Side-chain swaps in a minibinder for a cyanobacterial BON domain protein

The binder covers a surface formed by the target's N-terminal helix, an exposed β-sheet edge with its adjoining loops, and a neighboring helix. The target is a BON domain-containing protein from Cyanobacteriota, possibly a single domain of it.

Target sequence: MGWLQRLFGMEKPQNAEVNPTPQSIAQTPSTNAAPTATQSIPPERLGLSGEYDQSGLAKRVALAFDEDPQLDDVNTLWVAQTGSTVVLKGKVPSQEILNKMISVARSVNGTTDVDTNQATIG

Starting 70-residue binder: SDISEEDRRQLYNFAELWEDEGPEIRRRAERLKRLLRRGASVEEIARAFMAMMDALNKKGIYVEPPPKPN

Backbone model:
């Protein structure tokens, strides 16, 4: 666990998943044409445990990088989101690693675009 | 109040990578960089980092820190 996580109390929940089931869907067994507001979590606001989270996409992309053995030692790249766009800024060791990060970020449910304008090889 | 040199580099890079997202964000980034250069306390650096994060969040930008290396 890094000092940033200790400093801010930003520990991942034990049941963190890259693409969890939205919790509001599990709470609404009846079927009709008009879903409740809790059933409409936008995919980019889905948190690590299926809850509503304004930064849920960024957290799930960061988790996906942590779970990938080729990517989990890259510590010079910051992950962000703006809406459903994932933004990668910083340095990566090679174009191969950057291509892998783009592919992984695109595979996370809710990503509609990946912006690498300030991702550099270094 | 011990921040490793690697942590300082990561925070300084964060400030430089995100500072152009707005005038308030730039002001917060400049303060954070100044505190890092001066060896300020962890508490001062944390407050400056959180202030920059709050400024980014107000513009709809949500940033996750990279993992700590090995």
């Amino acid at each position: 666990m890094g000092w940033l996580q200790r400093l801010f109390g930003m520990e991942k929940p034990q049941n963190a998943e890259v693409n969890p089931t939205p919790q509001s869907i599990a709470q609404t067994p009846s079927t009709n044409a008009a879903p409740t507001a809790t059933q409409s979590i936008p995919p980019e606001r889905l948190g690590l445990s299926g809850e509503y989270d304004q930064s849920g996409l960024a957290k799930r992309v960061a988790l996906a990088f942590d779970e990938d053995p080729q990517l989990d030692d890259v510590n010079t790249l910051w992950v962000a989101q703006t809406g459903s766009t994932v933004v990668l800024k910083g340095k990566v060791p090679s174009q191969e690693i950057l291509n892998k990060m783009i592919s992984v970020a695109r595979s996370v449910n809710g990503t509609t675009d990946v912006d690498t304008n300030q991702a550099t090889i270094g | 109040s011990d921040i490793s040199e690697e942590d300082r580099r990561q925070l300084y890079n964060f400030a430089e990578l995100w500072e152009d997202e707005g005038p308030e964000i730039r002001r917060r980034a400049e303060r954070l960089k100044r505190l890092l250069r001066r060896g300020a306390s962890v508490e001062e650096i944390a407050r400056a980092f959180m202030a920059m994060m709050d400024a980014l969040n107000k513009k709809g930008i949500y940033v996750e820190p990279p993992p700590k290396p090995n």

Every structure and binding effect described here is computed, not measured. Each design is made from, and compared with, the best design so far. Swapped residues belong to the binder, and the residues they touch belong to the target.

1. Problem: In the binder's first helix, W18 rests on target A80, V87 and K89, and E21 forms a salt bridge with K89. What do W18Y and E21Y do? Solution: The modelled interface holds roughly level, so the starting design stays. Y18 keeps A80 and K89, while Y21 hydrogen-bonds to K89, perhaps compensating for the salt bridge.

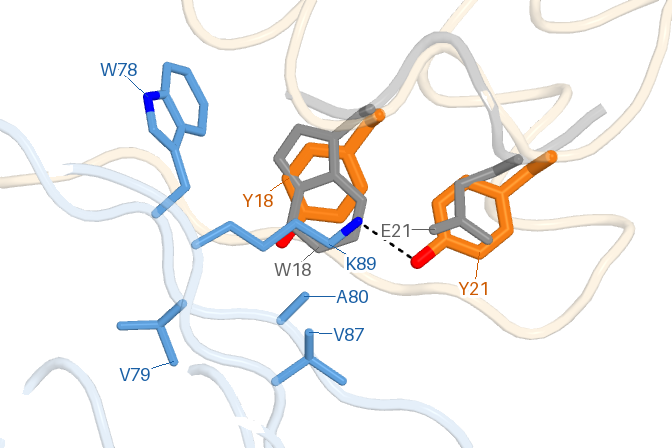
W18Y and E21Y near target W78, A80, V87 and K89, with old side chains gray, new ones orange and target residues blue. The close-ups each come from a single predicted structure, whose polar contacts are dashed; some don't hold up in repeat predictions, and the text doesn't count them.

2. Problem: V63, in the binder's strand, touches target W78 and A80, and loop residue P65 touches M10 and W78. How do V63L and P65E fare? Solution: They are predicted to weaken binding greatly. L63 keeps both partners, but E65 loses M10. A charge probably suits this nonpolar patch poorly, though leucine may contribute.

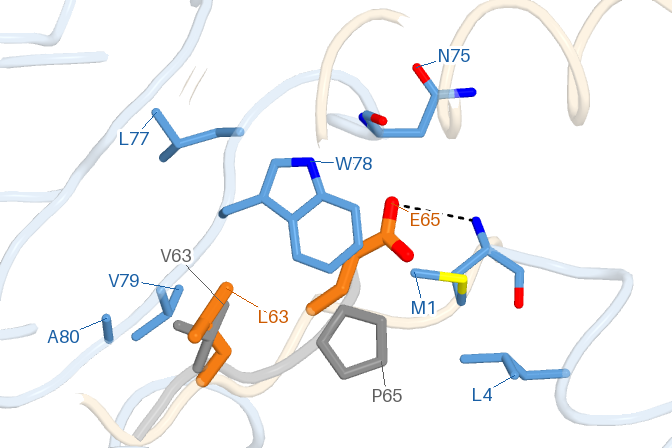
P65E and V63L near target L4, W78 and A80.

3. Problem: Helix residue D7 touches target W3, and V63 touches W78 and A80. E64 pairs its backbone with V79 and lies against A58, K59 and A62. What follows from D7L, V63L and E64M? Solution: The design is inferior by the score. L63 and M64 retain their partners, but L7 shifts to target L4 and binder I3 leaves W3. Looser packing around W3 may be responsible.

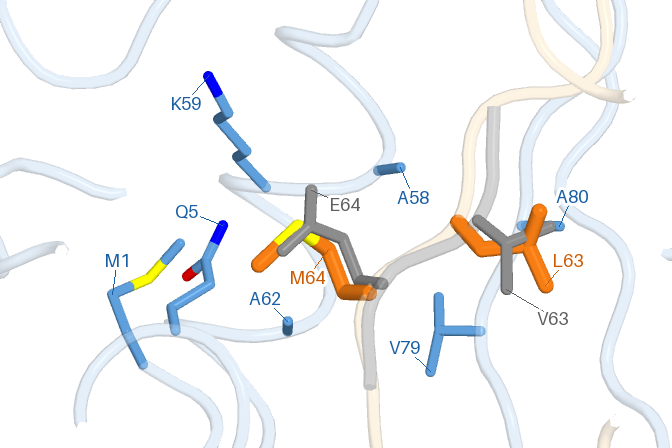
E64M and V63L near target A58, K59, A62, V79 and A80.

4. Problem: Helix residue E6 hydrogen-bonds to target N75, and E64 lies against A58, K59 and A62. What happens with E6R and E64R? Solution: The pair is computed to be unfavorable. R6 finds no stable partner, and R64 loses A62 while placing a positive charge beside K59, which may repel it.

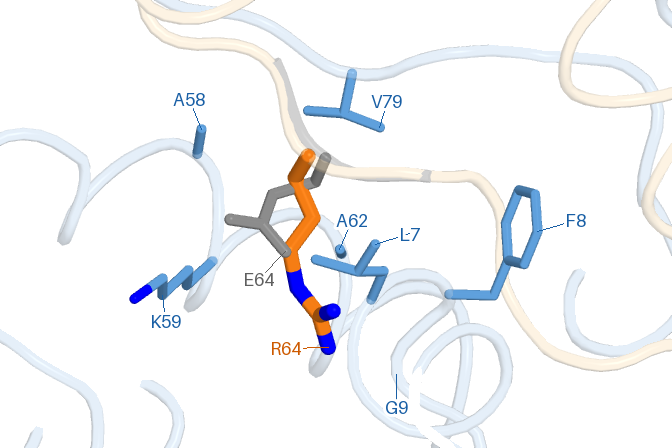
E64R near target A58, K59, A62 and V79.

5. Problem: Loop residue I3 touches target W3, E64 lies on A58, K59 and A62, and loop residue P67 only grazes the region around D66. What about I3P, E64V and P67K? Solution: The modelled interface improves, making this the best design so far. P3 keeps W3, V64 exchanges A62 for M10, and K67 meets D66. Valine favors strands and lysine complements aspartate, so either could help.

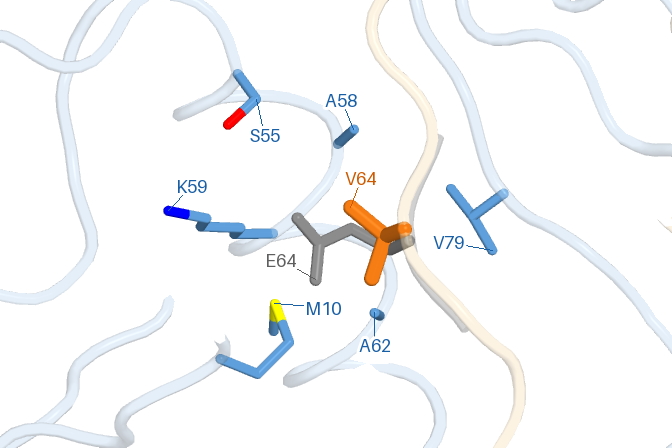
E64V near target M10, A58, K59 and V79.

6. Problem: Terminal S1 and third-helix I45 skim target W3, while F49, in the same helix, contacts L7 and F8. How do S1R, I45L and F49Y compare? Solution: Predicted binding weakens. The new residues keep the same partners, so the contacts offer no explanation, although tyrosine's hydroxyl may be awkward on a greasy surface.

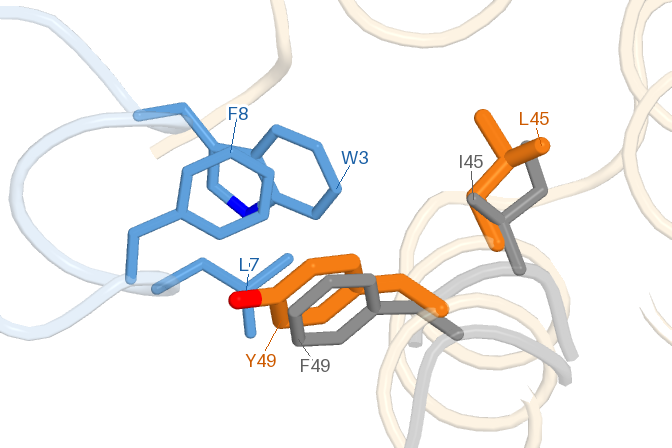
F49Y and I45L near target W3, L7 and F8.

7. Problem: P65 now nestles among target L4, F8, M10 and W78, while P66 touches N75 and W78 and makes a backbone hydrogen bond to Q5. What do P65R and P66V do? Solution: The modelled interface deteriorates. R65 retains only W78, V66 moves to A62, and binder K67 leaves D66. The prolines probably provide both shape and rigidity.

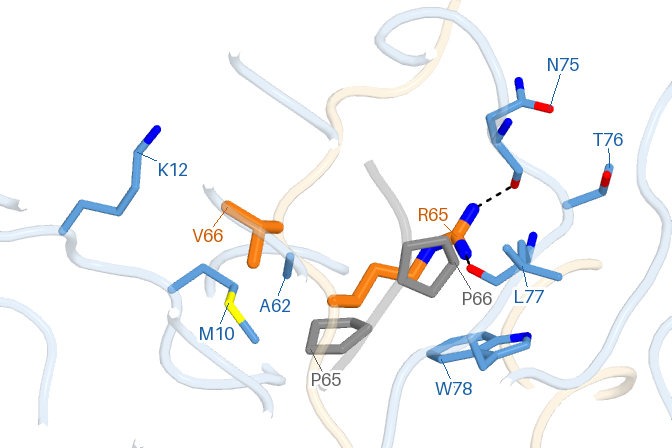
P65R and P66V near target M10, A62, N75 and W78.

8. Problem: W18 covers target A80, V87 and K89, and F49 covers L7 and F8. What results from W18F and F49L? Solution: This design is superior by the score and becomes the best design so far. F18 trades V87 for W78, L49 keeps both partners, and binder L17 gains a backbone hydrogen bond to target Q118. Smaller nonpolar side chains may let the helices settle more snugly.

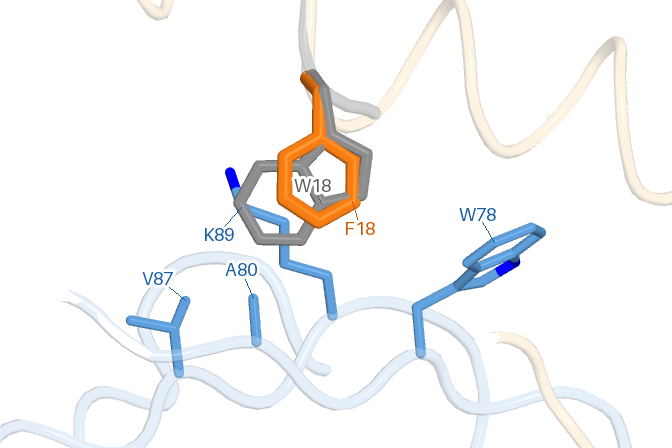
W18F near target W78, A80, V87 and K89.

9. Problem: S1 skims target W3 and R6, P3 rests on W3, and helix residue L11 contacts W3 and L4. How do S1I, P3S and L11T fare? Solution: They are computed to be unfavorable. I1 and S3 have no lasting contacts, and T11 hardly reaches its partners. The target's N-terminal helix likely loses useful nonpolar cover.

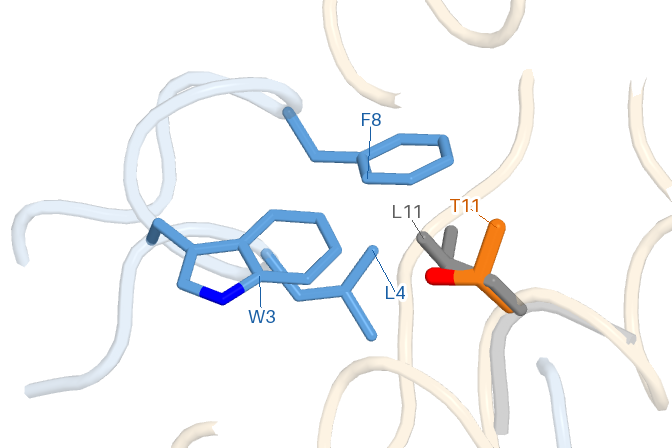
L11T near target W3, L4 and F8.

10. Problem: E6 now has no stable partner, and third-helix V42 touches target W3. What happens with E6W and V42A? Solution: They are predicted to strengthen binding, giving a new best design so far. W6 lies on target L4, while A42 only brushes W3. Binder S1 and K67 gain hydrogen bonds to target R6 and N75, respectively, though binder Q10 loses its bond to N75. Burying L4 under a large ring is one plausible benefit.

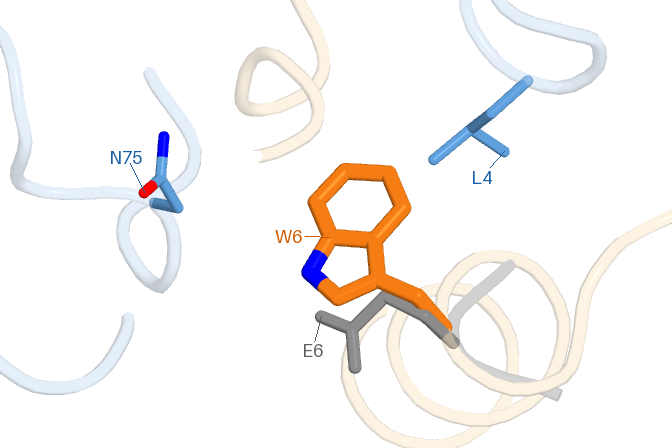
E6W near target L4 and N75.

11. Problem: F18 touches target W78, A80 and K89, and V64 touches M10, A58, K59 and V79. What do F18W and V64I change? Solution: The computed effect is about neutral, and design 10 stays. Both residues keep their partners, suggesting room for extra bulk. With F18W tolerated, phenylalanine cannot be assumed to explain design 8's gain.

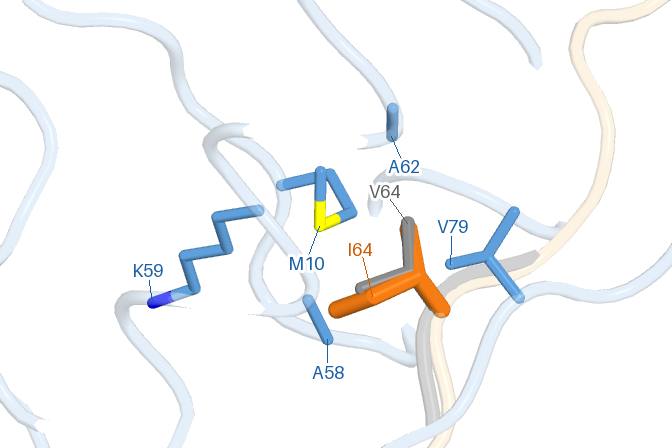
V64I near target M10, A58, K59 and V79.

12. Problem: Helix residue Q10 grazes target L4 and W78, among others. K67 forms a salt bridge with D66 and hydrogen bonds with D72 and N75. What about Q10F and K67R? Solution: The modelled interface deteriorates sharply. F10 settles on L4 and W78, and R67 keeps D66 and D72 but loses N75. Binder V63 and V64 also lose contacts, so the added bulk may displace the strand.

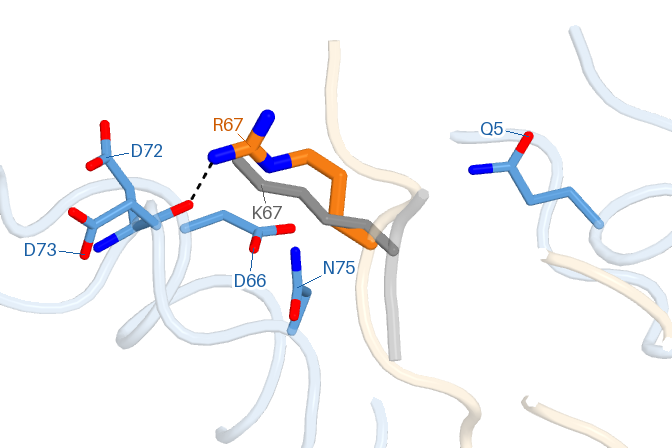
K67R near target D66, D72 and N75.

13. Problem: D7 touches target W3, F18 touches W78, A80 and K89, and P65 sits among L4, Q5, F8, M10 and W78. What follows from D7W, F18D and P65L? Solution: The design is far inferior by the score. W7 shifts to L4 and M10, D18 holds only K89, and L65 only M10. The new salt bridge from D18 to K89 apparently cannot offset so much lost packing.

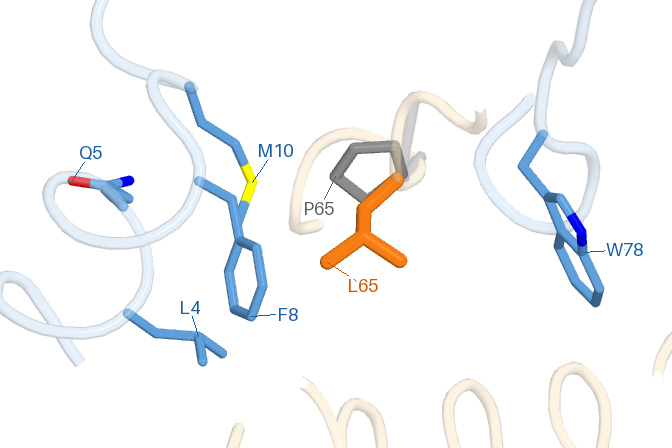
P65L near target L4, Q5, F8, M10 and W78.

14. Problem: Helix residue F14 spans target F8 and W78, and P66 rests on N75, L77 and W78. How do F14I and P66M compare? Solution: Predicted binding weakens greatly. I14 loses F8, and M66 loses W78 despite reaching target F65. Both swaps remove a ring, which may loosen the fit around the target's aromatics.

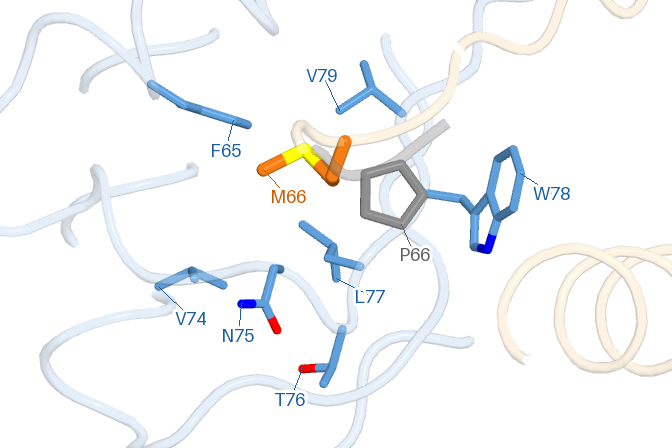
P66M near target F65, N75, L77 and W78.

15. Problem: E21 forms its salt bridge with target K89, and P65 contacts L4, Q5, F8, M10 and W78. What do E21W and P65V do? Solution: The pair is computed to be strongly unfavorable. W21 merely lies against K89, and V65 loses W78. Design 1 tolerates losing the salt bridge, which points toward the missing proline, although tryptophan differs from the hydrogen-bonding tyrosine used there.

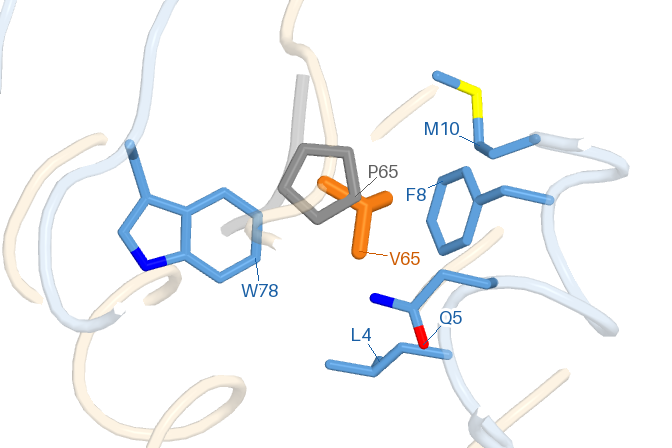
P65V near target L4, F8, M10 and W78.

16. Problem: Loop residue I61 skims target Q81, and K67 bonds with D66, D72 and N75. What results from I61A and K67L? Solution: The modelled interface deteriorates severely. A61 stays peripheral, while L67 touches M10, A62 and D66 without the salt bridge or hydrogen bonds. Their loss is the likeliest cause, though I61 could also support the binder's fold.

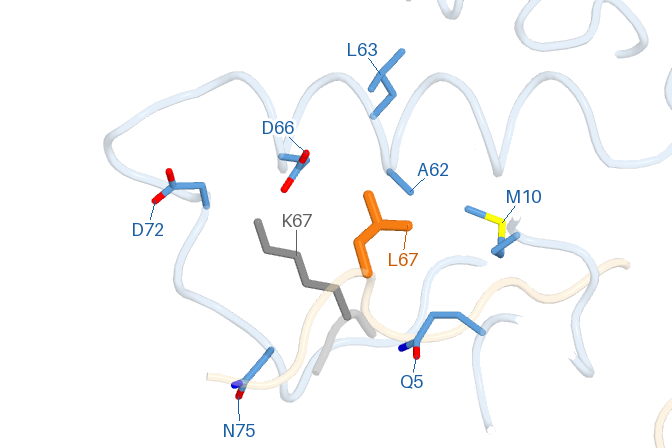
K67L near target M10, A62, D66, D72 and N75.

17. Problem: Helix residue L17 lies on target K89 and G90, its backbone bonded to K89 and Q118. P66 touches N75, L77 and W78. How do L17K and P66A fare? Solution: They are predicted to weaken binding substantially. K17 keeps only the bond to K89, and A66 only L77, now with a backbone hydrogen bond. Reduced packing and repulsion between the lysines may both contribute.

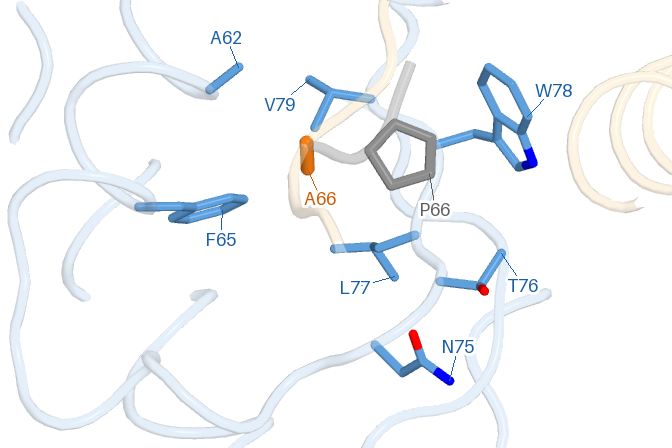
P66A near target N75, L77 and W78.

18. Problem: Loop residues D2 and G60 graze target W3 and the Q81–G83 stretch, respectively, while D7 rests on W3. What happens with D2H, D7E and G60L? Solution: The design is inferior by the score. H2 and L60 remain marginal, E7 loses W3, and binder S1 and W6 lose contacts too. The binder's N-terminal end probably fits less well.

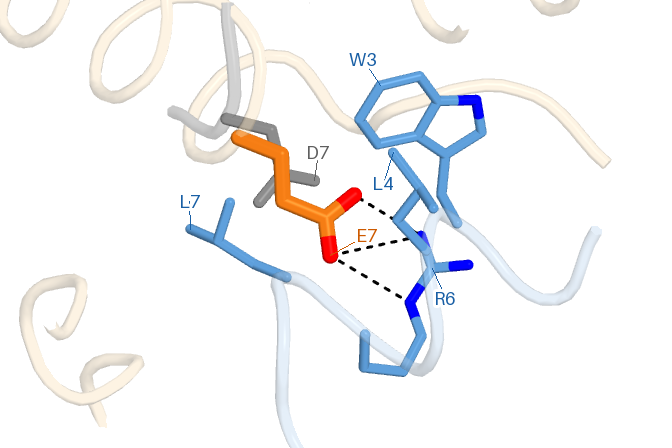
D7E near target W3, L4 and R6.

Design 10 is the best overall, carrying I3P, E6W, W18F, V42A, F49L, E64V and P67K. It is far superior to the start by the score, and its interface is predicted with confidence.

Final sequence: SDPSEWDRRQLYNFAELFEDEGPEIRRRAERLKRLLRRGASAEEIARALMAMMDALNKKGIYVVPPKKPN

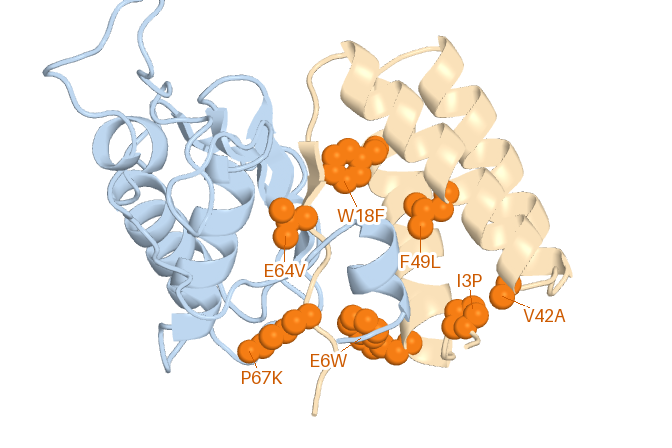
The final complex, with the target pale blue, the binder pale orange and side chains that differ from the start as orange spheres.

What does this target want from a binder? Because swaps come in groups, individual preferences remain inferences. The predictions favor nonpolar cover for target W3, L4, L7 and F8, supplied by binder P3, W6, L11, F14 and L49, with a short aspartate kept at 7. Along the target's sheet, they favor an aromatic at binder position 18, leucine at 17, and a hydrogen-bonding partner for K89 at 21.

They also favor a binder strand whose Y62 and V64 backbones pair with target Q81 and V79, with valine at 63 and valine or isoleucine at 64. After it come P65 and P66, fitted against target W78, and K67, reaching target D66, D72 and N75. They disfavor replacing either proline or that lysine, and putting charged or small polar side chains in place of the nonpolar contacts.